Interviewer: A phenylalanine on one of the target's strands sits amid several hydrophobic binder side chains. The target is the flagellar motor switch protein FliG C-terminal domain-containing protein from Piscirickettsiaceae, and the design is a 92-residue minibinder.

Target: MEITAKRDHDGLYILETGPVSFELPQQALESLQKLVSERLEKATSSSSESLKRKISTYRNLATKMITVDDRILQSFLPQATPEQLVTLVRLAEGERLFHKVMRNMSRQNGQQFQQDYQDLNQITEHQACLYMEQIVPMIKKAAQAQKEMLAQSS

Starting binder: SNYTPVVKPEVVQTKEGLVIIVRGYLYDENGNQVTAIKLRAFLGGISKKTLRQVKYFLRRLIFFLDDPEIKDPIIKLLAEAIKALLEEVEKQ

The predicted pose of the binder on its target:
């Protein structure tokens, strides 16, 4: 989807992409411009050696999800966005995590995940690290919840 | 300093289809409106593929904007407004 931008007669900026539009006053657009500039400057100063080390660590963690208890995965899956889940599965070595995720979903959810997996094919290593930073605490929360549930006795 | 964000989602049925409107407002400590934003999604007649692409787009914007280290209250308002828009879109 292509993004277009216009300024209306009242000085509002209208950003449109497909069926979505944002009507922003100039100060909101200036805040966005500042943020984008700061993020682009930060990205160009990043060490590629640090990024490769992070990716290796996250690949190992994603691969370990193959052996995690299905109840932990089932707790995590509904909380994950498509981008988060596809990132996790694509980072894991081999196809075993893909199949583990599929068997822990309904038919309908599995079909949706498969579509998302195909559609989300341009996630960069930098983006993958950022998604994994979100995922790790979600997995820890799911593991802690299962631990607490197993500790309960009637 | 202390700004109060207000986000007001609205779902409107029109002759041309469903429209989701999200208005966001930012108020200072005295209750004065500092800024207002308006987001809109027109869902009438769009394909399932287009709806998926809208959801991916909104989630990527939230990913970019929703950072606890960002202090700019206008960016925080925009992130909350986009979250509200996505929530209504996901009901479709």
């Amino acid at each position: 989807m292509e993004i277009t931008a216009k300024r209306d007669h009242d000085g509002l900026y209208i950003l449109e992409t497909g069926p979505v539009s944002f009507e922003l006053p100039q100060q909101a657009l200036e805040s966005l411009q500042k943020l984008v500039s700061e993020r682009l400057e930060k990205a160009t100063s990043s060490s590629s050696e640090s990024l490769k080390r992070k990716i290796s660590t996250y690949r190992n963690l994603a691969t370990k999800m193959i052996t995690v208890d299905d109840r932990i995965l089932q707790s995590f899956l509904p909380q994950a966005t498509p981008e988060q889940l596809v990132t996790l599965v694509r980072l894991a070595e081999g196809e075993r995590l893909f199949h583990k995720v599929m068997r822990n979903m309904s038919r309908q959810n599995g079909q949706q995940f498969q579509q998302d997996y195909q559609d989300l094919n341009q996630i960069t290593e930098h983006q993958a690290c950022l998604y994994m930073e979100q995922i790790v605490p979600m997995i820890k929360k799911a593991a802690q919840a299962q631990k607490e549930m197993l500790a309960q006795s009637s | 300093s202390n700004y109060t964000p207000v986000v007001k989602p609205e779902v409107v049925q029109t002759k041309e289809g469903l429209v989701i409107i999200v208005r966001g407002y930012l108020y200072d400590e005295n209750g004065n409106q500092v800024t207002a934003i308006k987001l809109r999604a027109f869902l009438g007649g769009i394909s399932k593929k287009t709806l998926r692409q809208v959801k991916y787009f909104l989630r990527r914007l939230i990913f970019f904007l929703d950072d606890p280290e960002i202090k700019d209250p206008i960016i925080k308002l925009l992130a909350e407004a986009i979250k509200a828009l996505l929530e209504e879109v996901e009901k479709q």

How do they meet?

Designer: Structures and outcomes here are all computed predictions, not measurements. That phenylalanine is the target's Phe22. The binder's third strand pairs with the strand carrying it, while the binder's two helices rest against the target's helices.

Interviewer: What does mutating the binder with p.Ser1Asp/p.Phe63Leu do?

Designer: It is predicted to be harmless, and the start remains the working design. Position 1 stays off the interface. In the first helix, Leu63 keeps the target's Leu130 and Tyr131 and exchanges Gln134 for Gln127, so a smaller hydrophobe seems sufficient.

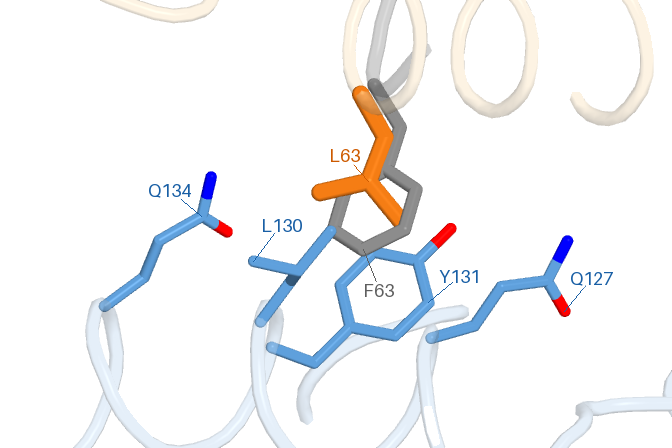
Position 63 with p.Phe63Leu near Gln127, Leu130, Tyr131 and Gln134, with the old side chain gray, the new orange and target residues blue. Throughout, dashed lines are the polar contacts of just the one model drawn; the text goes by what most predictions agree on, which may be fewer bonds.

Interviewer: And p.Lys38Met/p.Leu39Val, in the pairing strand?

Designer: The ranking is about the same, so neither is kept. Met38 loses the salt bridge to the target's Glu23 but retains the backbone hydrogen bond, and Val39 still meets Phe22. The pairing may matter more than the charge.

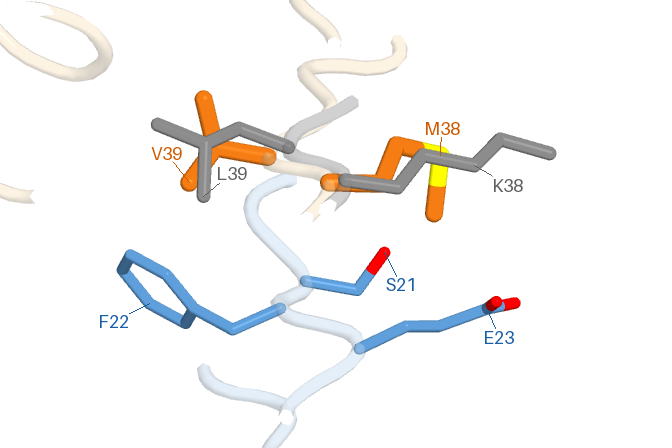
The p.Lys38Met/p.Leu39Val mutations beside target Ser21, Phe22 and Glu23.

Interviewer: What about p.Val34Ile/p.Phe64Tyr/p.Ile75Arg/p.Leu78Phe?

Designer: Again the ranking hardly moves, and the start stays. Tyr64 leaves the target's Leu35 and Val36 but hydrogen-bonds to Gln127. Ile34 and Arg75 shed contacts, while Phe78 adds the target's Leu24 and Ala28. Gains and losses may cancel.

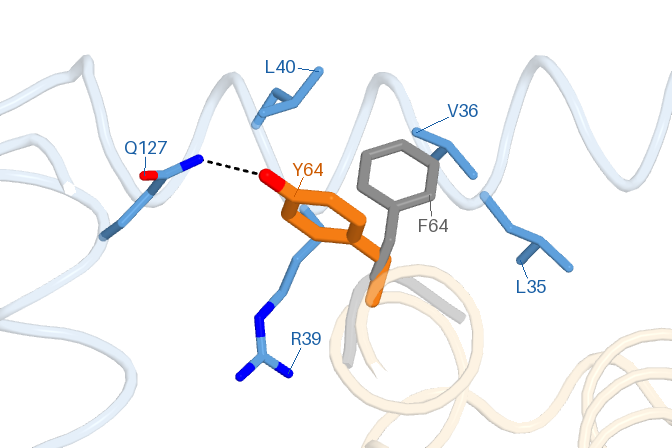
The p.Phe64Tyr mutation among target Leu35, Val36, Arg39, Leu40 and Gln127.

Interviewer: Suppose p.Phe63Leu/p.Asp67Gln.

Designer: That ranks better and becomes the working design. In the loop between the helices, Gln67 gives up a salt bridge with the target's Arg39 and lies against Leu130, while the binder's Glu69 takes over the bridge. Leu63 sits as in its earlier, neutral variant, which points to Gln67 or the combination.

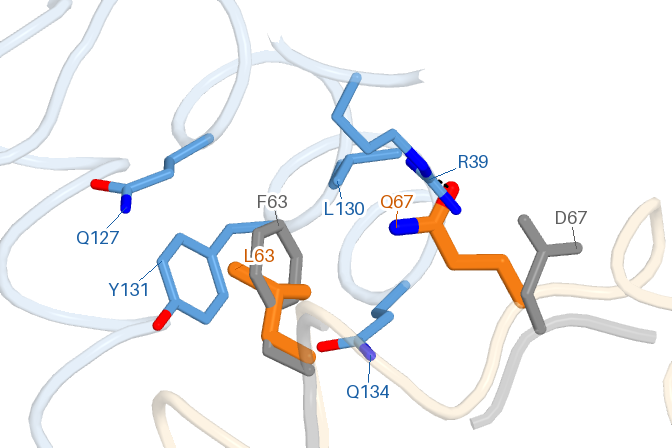
The p.Phe63Leu/p.Asp67Gln mutations near target Arg39, Gln127, Leu130 and Tyr131.

Interviewer: How does p.Gln53Asn/p.Phe57Lys fare?

Designer: It is predicted to be harmful and is dropped. In the first helix, Phe57 covers the target's Met1, Thr17 and Phe22, whereas lysine only grazes Thr17. Losing the ring is the likelier cause, since Gln53 has little contact to lose.

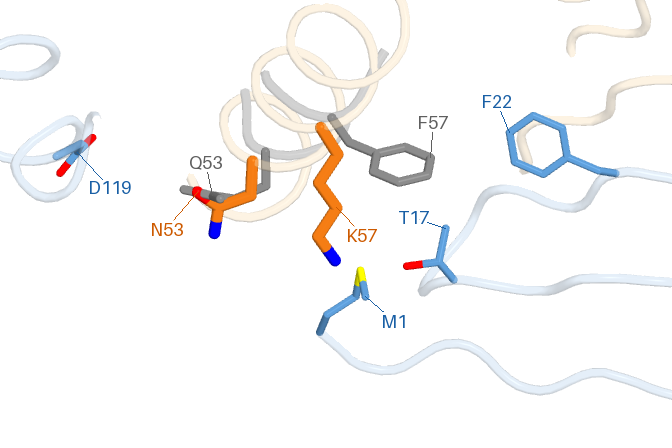
The p.Gln53Asn/p.Phe57Lys mutations with target Met1, Thr17, Phe22 and Asp119.

Interviewer: And p.Thr35Val/p.Arg40Lys/p.Ile70Thr/p.Ala84Gly?

Designer: The set is predicted to be helpful, and all are carried forward. Thr70 replaces packing on the target's Leu35 with a hydrogen bond to Arg39, which the binder's Gln67 now touches as Glu69 lets go. Lys40 keeps the backbone bond to the target's Ser21, Val35 remains marginal and Gly84 makes no contact. None can be credited alone.

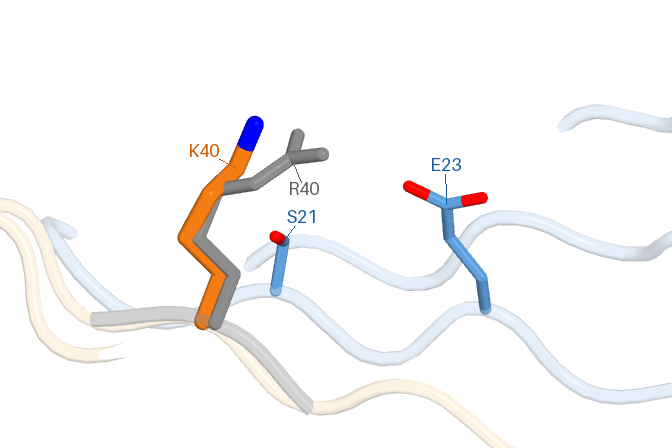
The p.Arg40Lys mutation beside target Ser21 and Glu23.

Interviewer: What happens with p.Phe57Tyr/p.Ile74Met?

Designer: It ranks far worse and is discarded. Tyr57 touches the target's Met1 and Thr17 but loses Phe22, perhaps because a hydroxyl suits that nonpolar spot poorly. Met74, in the second helix, keeps the target's Gln27, Ala28 and Ser31, though its flexibility could also cost something.

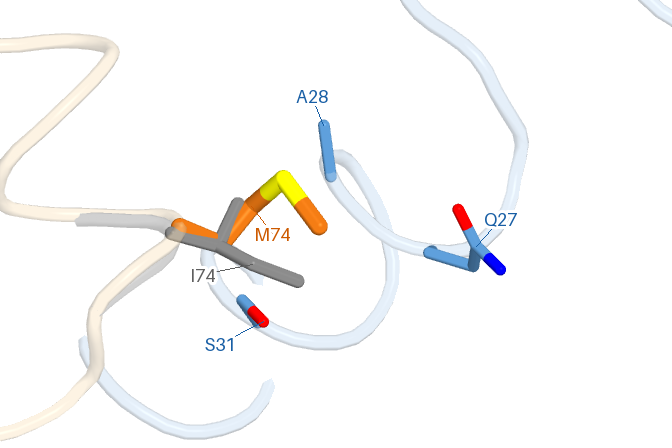
The p.Ile74Met mutation against target Gln27, Ala28 and Ser31.

Interviewer: And reverting with p.Lys40Arg/p.Gln67Asp?

Designer: The reversion ranks worse, so Lys40 and Gln67 stay. Arg40 makes the same backbone bond. Asp67 forms a salt bridge with the target's Arg39 in place of glutamine's hydrogen bond and packing, suggesting that charge pairing alone isn't enough there.

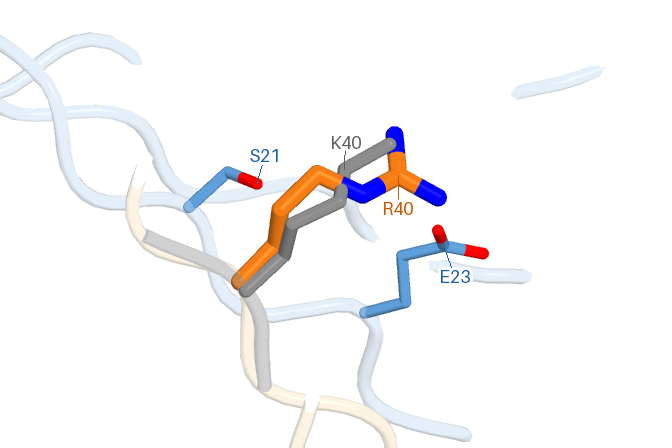
The p.Lys40Arg mutation next to target Ser21 and Glu23.

Interviewer: What of p.Val34Ala/p.Tyr56Arg/p.Arg60Lys/p.Leu78Val?

Designer: Together they are predicted to be harmful, and none is kept. In the first helix, Arg56 turns tyrosine's hydrogen bonds to the target's Asp116 and Asp119 into salt bridges but stops packing on Asp116. Val78 loses the target's Phe22 and Leu32, and Lys60 a faint touch on Tyr131. Lost packing may outweigh the new bridges and Ala34's backbone bond to Gln27.

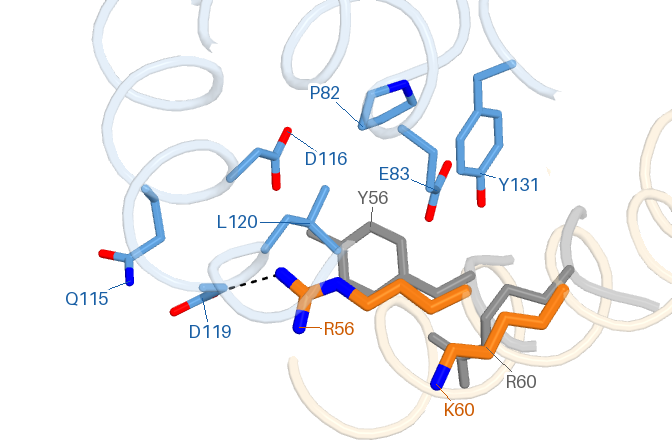
The p.Tyr56Arg/p.Arg60Lys mutations near target Asp116, Asp119, Leu120 and Tyr131.

Interviewer: How about p.Tyr56Phe/p.Leu78Phe?

Designer: This ranks worse, leaving the working design unchanged. Without a hydroxyl, Phe56 rests on the target's Pro82 and Leu120 and no longer bonds to the aspartates. Phe78 adds the target's Leu24 and appeared in a neutral variant, so I suspect position 56.

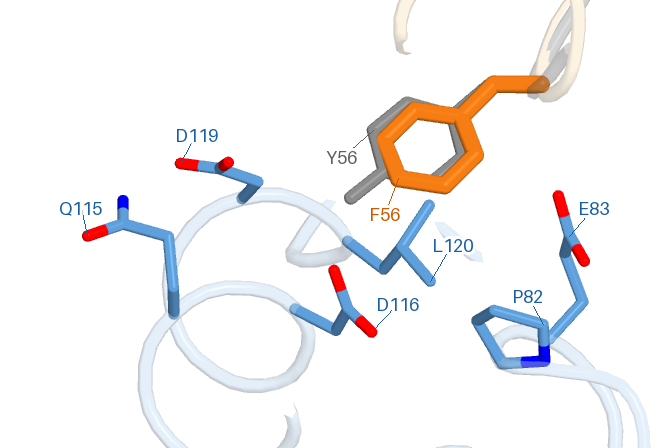
The p.Tyr56Phe mutation among target Pro82, Asp116, Asp119 and Leu120.

Interviewer: And p.Leu39Pro/p.Glu69Asp?

Designer: The pair ranks better and joins the working design. The shorter Asp69 bridges to both Arg39 and Lys42 of the target, where glutamate reaches only Lys42. Proline often disrupts strands, but the binder's Pro39 still sits on Phe22 and its neighbours stay paired. Either mutation could contribute.

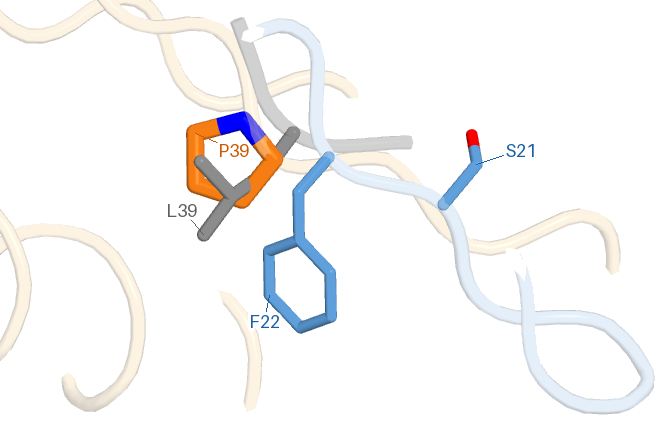
The p.Leu39Pro mutation beside target Ser21 and Phe22.

Interviewer: What does p.Lys40Arg/p.Ile82Met give?

Designer: A worse ranking, so it is set aside. Arg40 gains a salt bridge to the target's Glu23 as the binder's Lys38 stops packing there, and Met82 keeps Phe22. The contacts don't clearly explain it, though both returns to Arg40 accompany a decline.

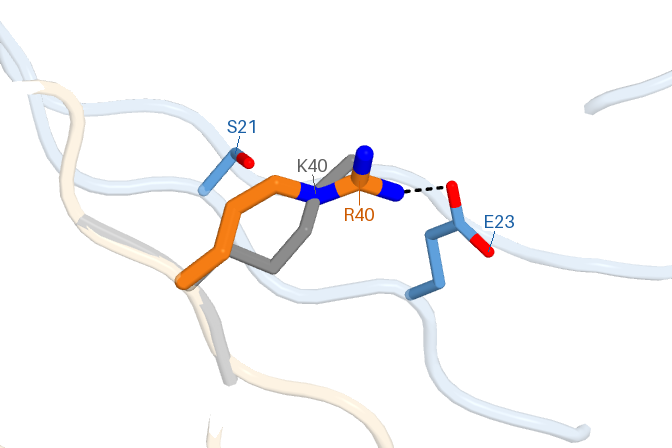
The p.Lys40Arg mutation with target Ser21 and Glu23.

Interviewer: And p.Tyr56Asn/p.Leu61Ile, both in the first helix?

Designer: They are predicted to be very harmful and are dropped. Asn56 only brushes the target's Asp119, and Ile61 loses Phe22. Asparagine is probably too short, and isoleucine may branch too near the backbone to reach.

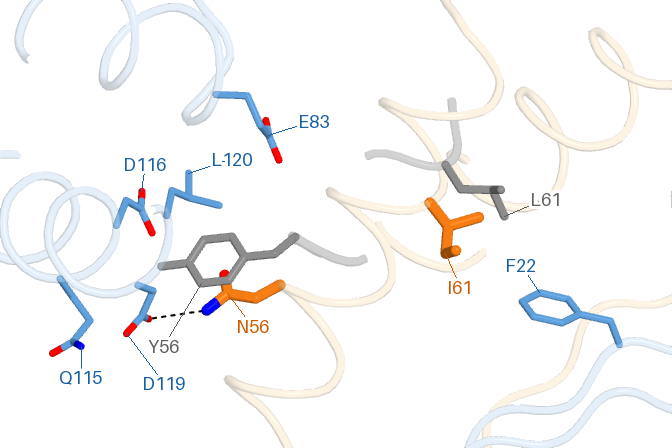
The p.Tyr56Asn/p.Leu61Ile mutations near target Phe22, Asp116, Asp119 and Leu120.

Interviewer: What about p.Ile37Phe/p.Leu61Phe?

Designer: That ranks worse and isn't adopted. The strand's Phe37 keeps the target's Leu24, while Phe61 keeps Phe22 and adds Leu32. No lost contact accounts for this, although the rings might crowd the space.

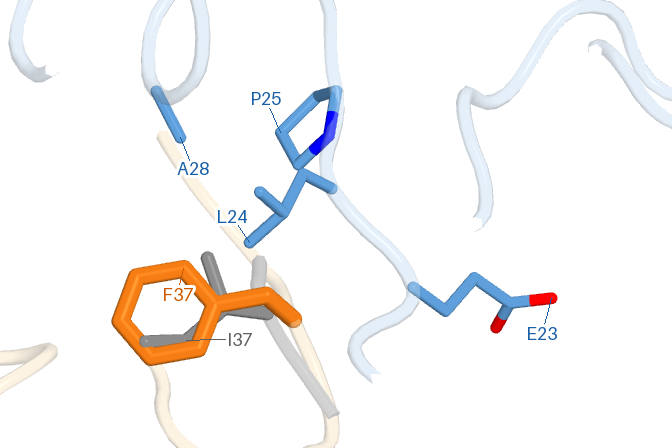
The p.Ile37Phe mutation beside target Glu23, Leu24, Pro25 and Ala28.

Interviewer: How does p.Leu58Met/p.Arg59Glu/p.Leu63Phe/p.Phe64Leu compare?

Designer: It ranks far worse, so the working design stands. Glu59 loses arginine's packing and its salt bridge to the target's Glu83, which may now repel it. Leu64 keeps only the target's Arg39, and Met58 and Phe63 make no stable contact. Much of this helix's packing goes at once, so no single cause can be isolated.

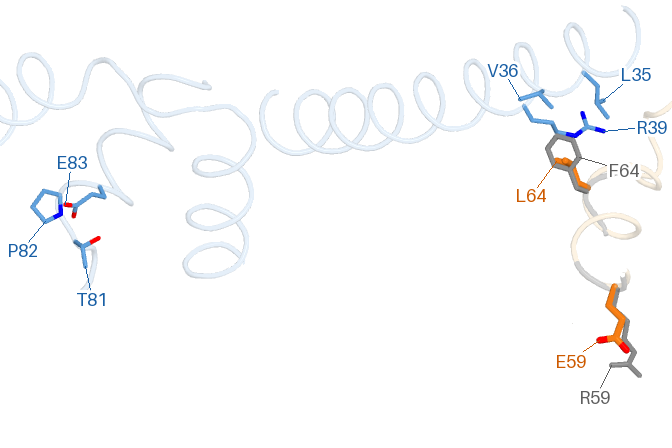
The p.Arg59Glu/p.Phe64Leu mutations near target Leu35, Val36, Arg39, Pro82 and Glu83.

Interviewer: And p.Pro39Val/p.Phe57Ile/p.Leu63Val/p.Asp72Glu?

Designer: Predicted to be very harmful, these are left out. Ile57 retains only the target's Met1, and Val63 only Leu130. Val39 still meets Phe22, and Glu72 keeps the hydrogen bond to Ser31. The smaller side chains at 57 and 63 plausibly leave gaps.

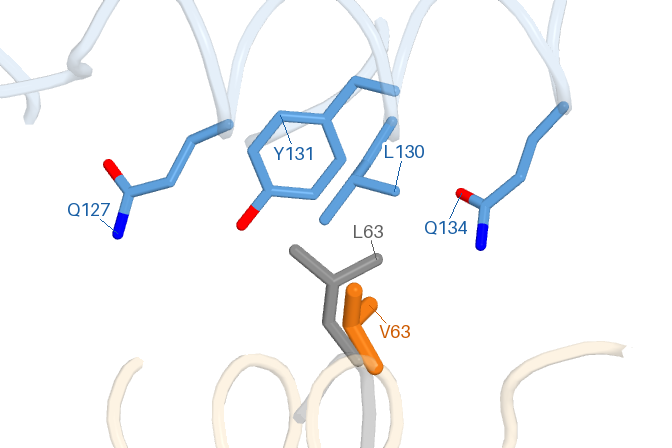
The p.Leu63Val mutation by target Gln127, Leu130, Tyr131 and Gln134.

Interviewer: Which design is best overall?

Designer: The one carrying p.Thr35Val/p.Leu39Pro/p.Arg40Lys/p.Phe63Leu/p.Asp67Gln/p.Glu69Asp/p.Ile70Thr/p.Ala84Gly. It ranks far better than the start, with a confidently predicted interface.

Final binder: SNYTPVVKPEVVQTKEGLVIIVRGYLYDENGNQVVAIKPKAFLGGISKKTLRQVKYFLRRLILFLDQPDTKDPIIKLLAEAIKGLLEEVEKQ

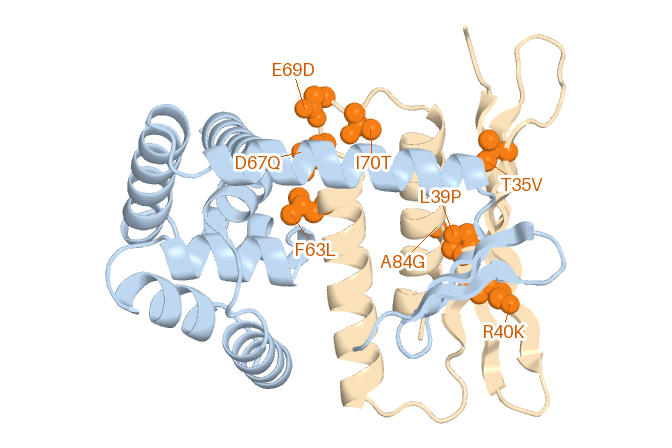
The whole final complex, with the target pale blue, the binder pale orange and side chains differing from the start as orange spheres.

Interviewer: So what does this target want?

Designer: The predictions favor backbone pairing from binder positions 38, 40 and 42 to the target's Glu23, Ser21 and Pro19, with lysine at 40. Around the target's Phe22 they favor the binder's Pro39, Phe57, Leu61 and Ile82.

Along the first helix, they favor tyrosine at 56 for the target's Asp116 and Asp119, arginine at 59 for Glu83, leucine at 63 for Leu130 and Tyr131, and a ring at 64 near Arg39. In the following loop, neutral Gln67 and acidic Asp69 suit the target's Arg39 and Lys42.

Since mutations come in groups, the cautions are inferences: avoid replacing Tyr56, Phe57 or Leu61, reversing the charge at 59, or shrinking 63 to valine, and don't assume an extra salt bridge or a larger ring improves predicted binding.